The target was the phage gp6-like head-tail connector protein: MTDADILVILKVDLQLSTTALDDYLSALIASAKEYIATEGIVLSTSTGDAMLVEMYAAYLYRQRREKVVAMPRMLRWALNNRLFEQKVGD

The starting antibody Fv, numbered sequentially along each chain, was: VH: QVKLQQSGAEFVKAGASVKLSCKTSGYNFLVLNLHWVKQSPGQGLEWIGEIGVFDEETNYNQKFKGKATLTVDKSSSTAYMHLNSLTSEDSAVYYCTSGHGILPSWGQGTTVTVSS VL: DIELTQSPLSLPVSLGDQASISCTSSQSLLDSYGYTALHWYLQKPGQSPKLLIYTVSDRASGVPDRFSGSGSGTDFTLKISRVEAADLGIYFCSQSLGDTYTFGGGTKLEIK

Predicted complex (target, then binder):
Amino acid sequence: MTDADILVILKVDLQLSTTALDDYLSALIASAKEYIATEGIVLSTSTGDAMLVEMYAAYLYRQRREKVVAMPRMLRWALNNRLFEQKVGD
Amino acid sequence: QVKLQQSGAEFVKAGASVKLSCKTSGYNFLVLNLHWVKQSPGQGLEWIGEIGVFDEETNYNQKFKGKATLTVDKSSSTAYMHLNSLTSEDSAVYYCTSGHGILPSWGQGTTVTVSS
Amino acid sequence: DIELTQSPLSLPVSLGDQASISCTSSQSLLDSYGYTALHWYLQKPGQSPKLLIYTVSDRASGVPDRFSGSGSGTDFTLKISRVEAADLGIYFCSQSLGDTYTFGGGTKLEIK
């Protein structure tokens, strides 16, 4: 899946229909990939990894609006599981 | 990670105004949420306020409303804080920081000295 | 505003000692996701503050495990199991639950 595909899904997740935020959301997608990499995860172009990037980008969007400091538990679980799968598959 | 480079020390007379700058690099400026923190003599920390770069939306500590004004310049990736009507109580080190809830990235601080 | 009270204000130690710093909040810091918005910063001499612990007990990147945070509700503690010279400085707790972020008054960790 491409970043354009991730953007479409992210807008649906956030219930956004405007294009006015597309540059901002694209910057969040790029930031999400960087944060995921700091967890030690090497992202692929798979749908599973694209959904992980989307989940992280949605979290970044909501941090500002809801002052959420801690990562949602489902996102933390998904990151930990993905890193574990990567290490076992080596 | 985001790097925050603050402007140099300011030596100003009471009643004057000052504009402090915080130049960012290393991350997309649009996604940043910038804060300013005052450190008074005796090393207490006070949060002044925050600004979201994309929407330029501000949230101020009530104590600093009317004293501080936060702005950003997207073209130069720089955040600003304007302090007006300076008194000796405004003499402090001022930090810019970046984050949401937590403040993991801090500038080096700018010392403001207000003389009578 | 949510007030944070730190104790002690000064904590003299010998290198290798355990150190314990208290932070008390004027109200609960529990957010709507079940996390507590209480954080710790260390400011070493001549430096900017640096994030040490977030959400009570989570260590920031690069922070050694001899730093541990605990607490719930309104009462929180930072412990350092074996103080090193690099740990000296001023420790601040902070909260991010309120509309206005606030900091504790600081605890200076210094050599006896």

All structures and effects described here were computed from models of the binding interface, not measured.

The first mutant carried VH Phe54→Val in CDR-H2. The starting design had no reliable pose, so the contacts of Phe54 were unknown. The mutant ranked lower. It could not be placed reliably either, leaving no contacts to explain the drop.

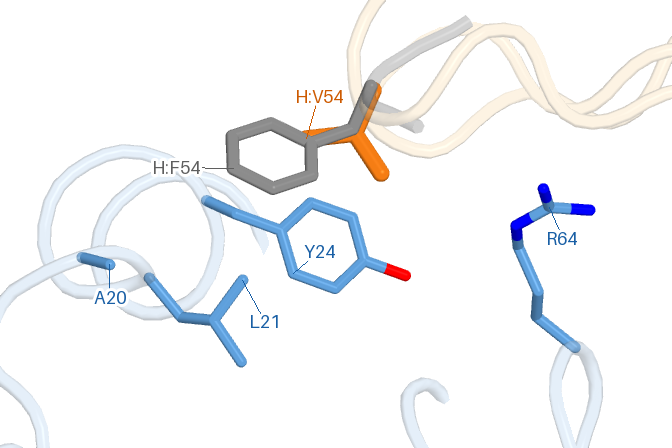
VH Phe54→Val, with the old side chain gray, the new one orange, and target Ala20, Leu21, Tyr24 and Arg64 blue. Dashes in these pictures mark polar contacts in a single prediction; the text counts only contacts that most of the models share.

VH Val31→Tyr in CDR-H1 was paired with VL Ser96→Asn in CDR-L3, again without known contacts. Predicted affinity decreased. The pose stayed uncertain, and neither edit could be singled out.

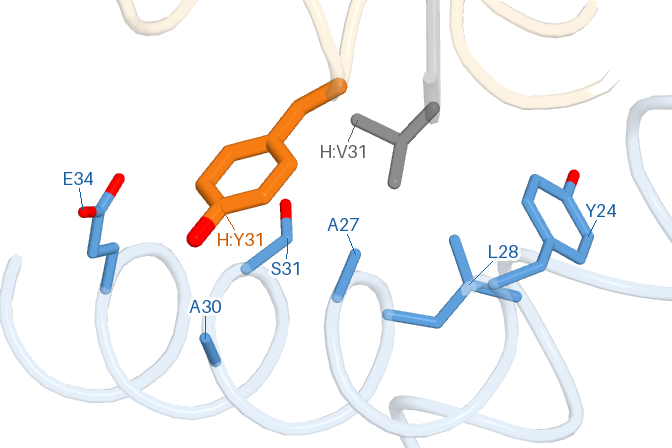
VH Val31→Tyr with target Tyr24, Ala27, Leu28 and Ser31.

VH Ile102→Leu changed a CDR-H3 residue whose partners were unknown. The edit was predicted to be harmless but brought no gain, and the parent was kept. Exchanging these similar side chains left the pose unresolved.

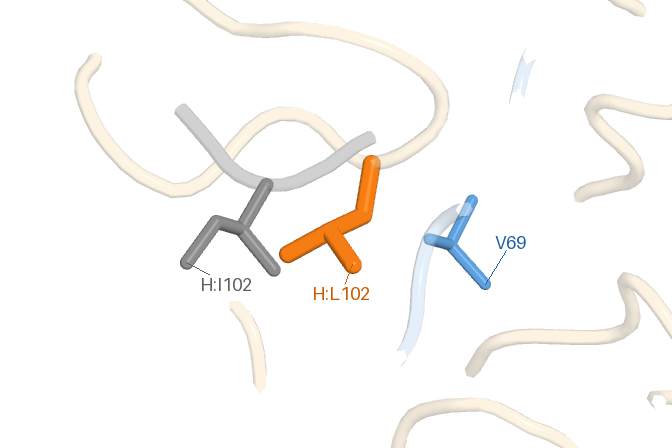
VH Ile102→Leu with target Val69.

VH Val31→Tyr returned with VL Tyr33→Arg in CDR-L1, on the same unplaced parent. This mutant was less likely to bind, by the model. No dependable pose emerged, and Tyr31, never tried alone, could not be blamed separately.

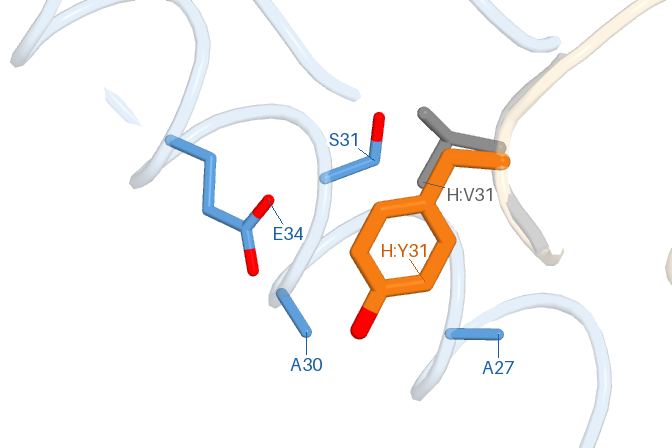
VH Val31→Tyr, with the old binder laid onto the new pose, beside target Ala27, Ala30, Ser31 and Glu34.

VH Tyr27→Val replaced a CDR-H1 ring with no established contacts. Predicted binding was stronger, and the mutant became the parent. The complex now had a credible pose, yet Val27 made no consistent target contact. The benefit may have been indirect, perhaps through the shape of the loop.

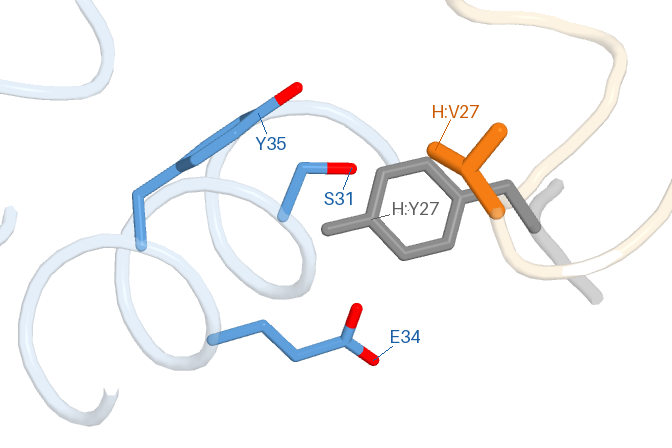
VH Tyr27→Val with target Ser31, Glu34 and Tyr35.

Next came VH Val31→Asn with VL Leu97→Ile. Val31 had rested against target Ala27 and Leu28, while Leu97 grazed target Lys67. Predicted affinity decreased sharply, and the pose became uncertain. A polar amide probably suited that nonpolar helical patch poorly, although the VL edit may have contributed.

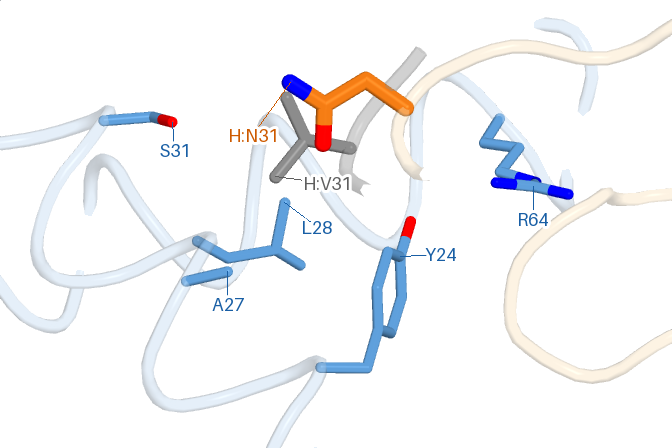
VH Val31→Asn with target Tyr24, Ala27, Leu28 and Ser31.

VH His100→Gln and VH Ile102→Trp altered CDR-H3 together. His100 had lain against target Gln63 and Arg64, and Ile102 had just reached target Val69. The mutant ranked lower and had no trustworthy pose. Either losing the flat histidine ring or adding a bulky indole could have disturbed the fit.

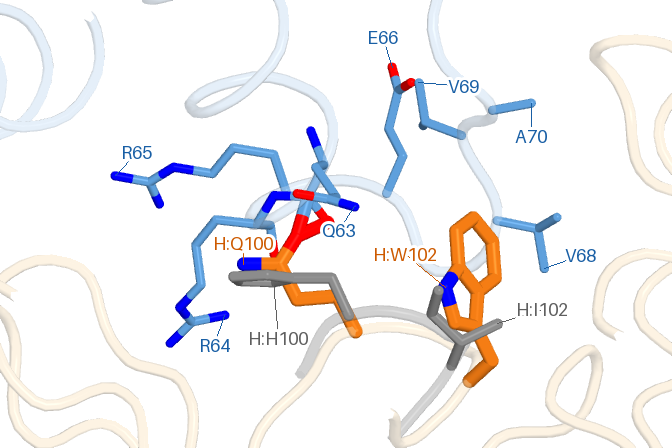
VH His100→Gln and Ile102→Trp with target Gln63, Arg64, Val68 and Val69.

VH Ile102→Trp was then combined with VH Val53→Tyr. Ile102 had brushed target Val69, whereas Val53 had no regular partner on the target. Predicted binding was much weaker, with no settled pose. Two larger aromatics may have crowded the loops, but their effects were not separated.

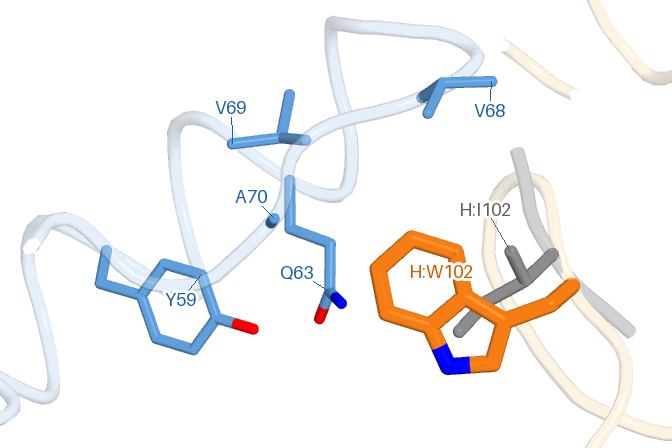
VH Ile102→Trp with target Tyr59, Gln63, Val68, Val69 and Ala70.

VH Leu30→Met accompanied VH Asp55→Lys. Leu30 had lightly touched target Tyr24 and Ala27, and Asp55 had formed a salt bridge with target Arg64. By the model, this mutant was far less likely to bind, and its placement was unreliable. Putting a positive charge beside arginine was the likeliest cause, though Met30 was not tested alone.

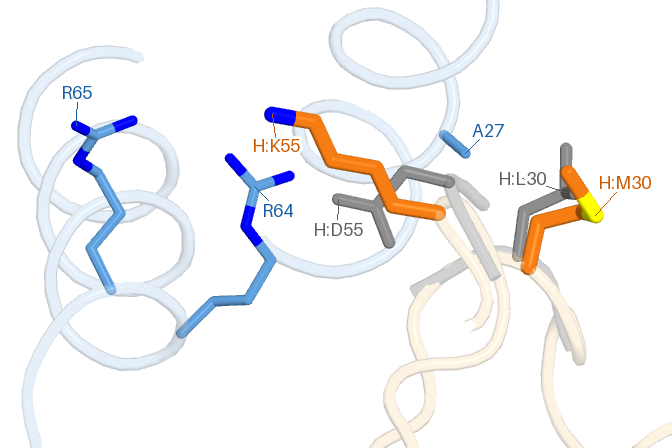
VH Asp55→Lys and Leu30→Met with target Ala27, Arg64 and Arg65.

VH Val31→Ile added one carbon to the side chain lying against target Ala27 and Leu28. Predicted affinity increased, and the edit was carried forward. Ile31 kept both partners, probably filling the space beside the helix more fully while retaining valine's branched, nonpolar character.

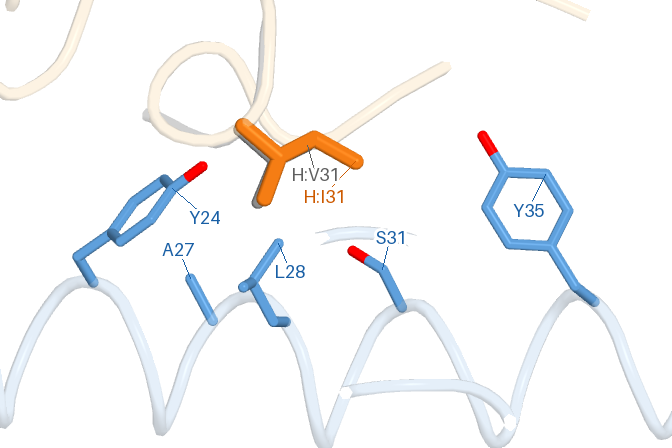
VH Val31→Ile with target Tyr24, Ala27, Leu28 and Ser31.

VH Phe54→Leu replaced the ring that sat against target Leu21 and Tyr24. The edit was predicted to be very harmful, and the model no longer placed the antibody with confidence. Together with the earlier valine, this suggested that hydrophobicity alone was insufficient and that the site favored a broad aromatic face.

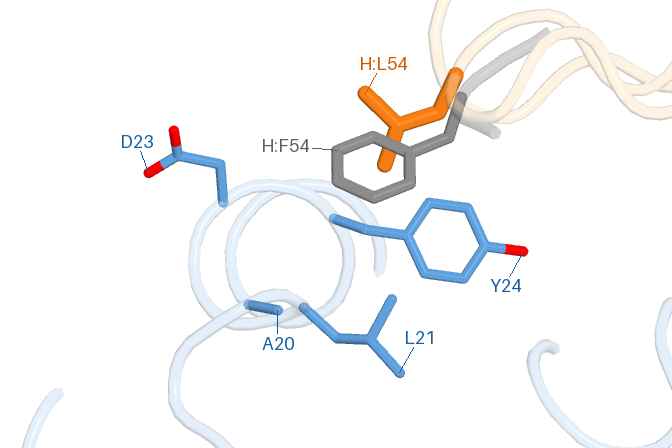
VH Phe54→Leu with target Ala20, Leu21, Asp23 and Tyr24.

VH Phe54→Tyr came with VL Thr55→Ile in CDR-L2. Phe54 had contacted target Leu21 and Tyr24, and Thr55 had met target Val69. The mutant ranked higher and became the parent. Tyr54 preserved the ring contacts and added a hydrogen bond to the backbone of target Ala20. Ile55 stayed against Val69, where VL Tyr35 now joined it. The new hydroxyl, a more hydrophobic neighbor for Val69, or both could have helped.

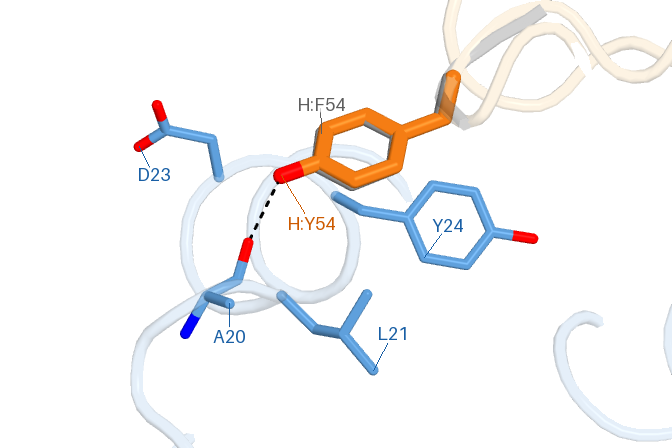
VH Phe54→Tyr with target Ala20, Leu21, Asp23 and Tyr24.

VH Asn28→Leu changed a CDR-H1 residue that skimmed target Ala27 and Ser31. Predicted binding was weaker. Leu28 pressed against Ala27, and VH Ile102 gained packing with target Val69, but VL Tyr35 lost its contact there. The antibody may have shifted at a cost that outweighed the local gain.

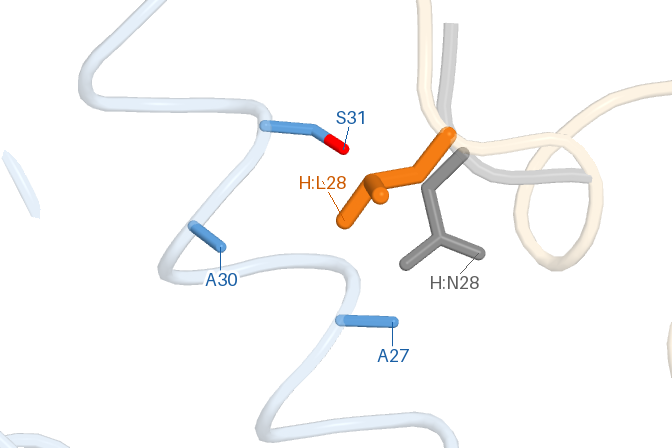
VH Asn28→Leu with target Ala27, Ala30 and Ser31.

VH Ile31→Met revisited the contact with target Ala27 and Leu28. This mutant ranked far lower and lacked a dependable pose. Methionine is also nonpolar, so its greater length and flexibility probably fitted less well than a compact, branched side chain.

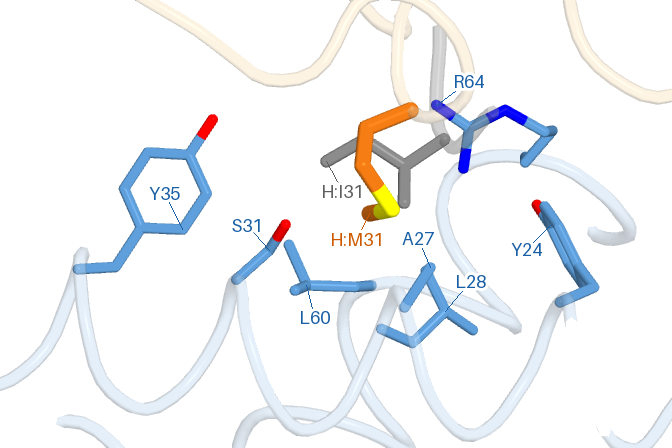
VH Ile31→Met with target Tyr24, Ala27, Leu28 and Ser31.

VH Gly26→Asp put a charge at a CDR-H1 position with no persistent target contact. Predicted affinity was essentially unchanged, and the parent was retained. Asp26 only grazed target Glu34, presumably too peripherally for the like charges to matter.

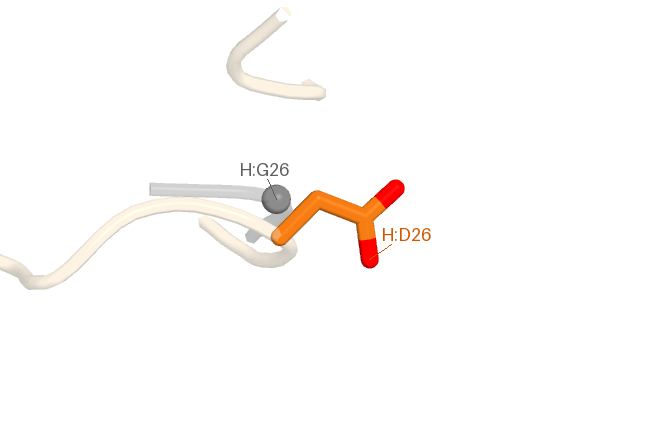
VH Gly26→Asp, with no target residue near enough to be drawn.

VL Tyr35→Thr and VL Ala37→Leu were made together in CDR-L1. Tyr35 had covered target Val69 and Ala70, while Ala37 had no stable contact. The pair was predicted to be helpful and was kept. Leu37 now packed against Val69, Thr35 brushed Ala70, and VH Glu57 gained a salt bridge with target Arg64. In exchange, VH Asn33 lost its packing with Arg64, and VL Tyr33 lost packing and a hydrogen bond with target Glu66. Moving bulk from position 35 to 37 may have seated the antibody better, but neither edit was isolated.

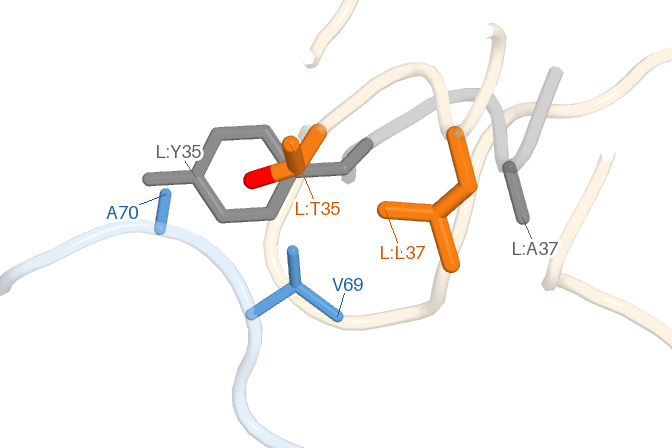
VL Tyr35→Thr and Ala37→Leu with target Val69 and Ala70.

That mutant was the best overall, ranking far higher than the start, with a confidently predicted interface. It carried VH Tyr27→Val, Val31→Ile and Phe54→Tyr, plus VL Tyr35→Thr, Ala37→Leu and Thr55→Ile.

Its sequence was: VH: QVKLQQSGAEFVKAGASVKLSCKTSGVNFLILNLHWVKQSPGQGLEWIGEIGVYDEETNYNQKFKGKATLTVDKSSSTAYMHLNSLTSEDSAVYYCTSGHGILPSWGQGTTVTVSS VL: DIELTQSPLSLPVSLGDQASISCTSSQSLLDSYGTTLLHWYLQKPGQSPKLLIYIVSDRASGVPDRFSGSGSGTDFTLKISRVEAADLGIYFCSQSLGDTYTFGGGTKLEIK

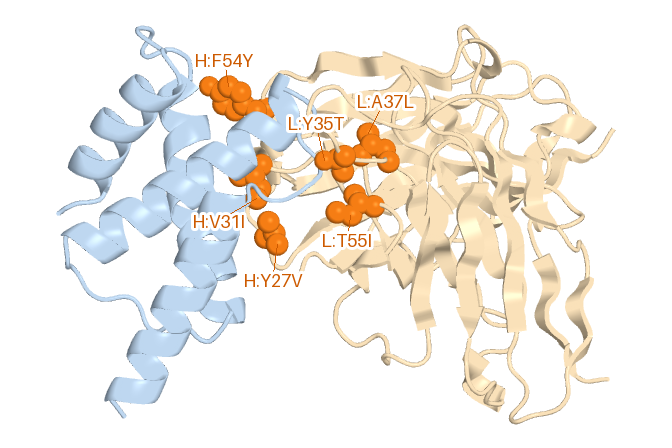
The final complex, with the target pale blue, the binder pale orange, and side chains that differ from the start as orange spheres.

On the target's helical face, the predictions favored closely fitted nonpolar side chains. VH position 31 did best with a compact, branched isoleucine against target Ala27, Leu28 and Ser31, alongside VH Leu30 on Ala27. VH position 54 favored an aromatic ring against target Leu21 and Tyr24, with tyrosine also reaching the Ala20 backbone. Valine was preferred to tyrosine at VH position 27, despite making no lasting contact.

Elsewhere, the favored model paired acidic VH Asp55 and Glu57 with target Arg64 and Arg65, and laid VH His100 against target Gln63 and Arg64. VL Leu37 gave target Val69 a hydrophobic partner. VL Tyr33, despite its losses, rested on target Val68 and hydrogen-bonded to the backbone of target Glu66.

Single edits argued against aliphatic replacements at VH 54, methionine at VH 31 and leucine at VH 28. With less certainty, because they came in pairs, the predictions also disfavored asparagine or tyrosine at VH 31, lysine at VH 55 and tryptophan at VH 102.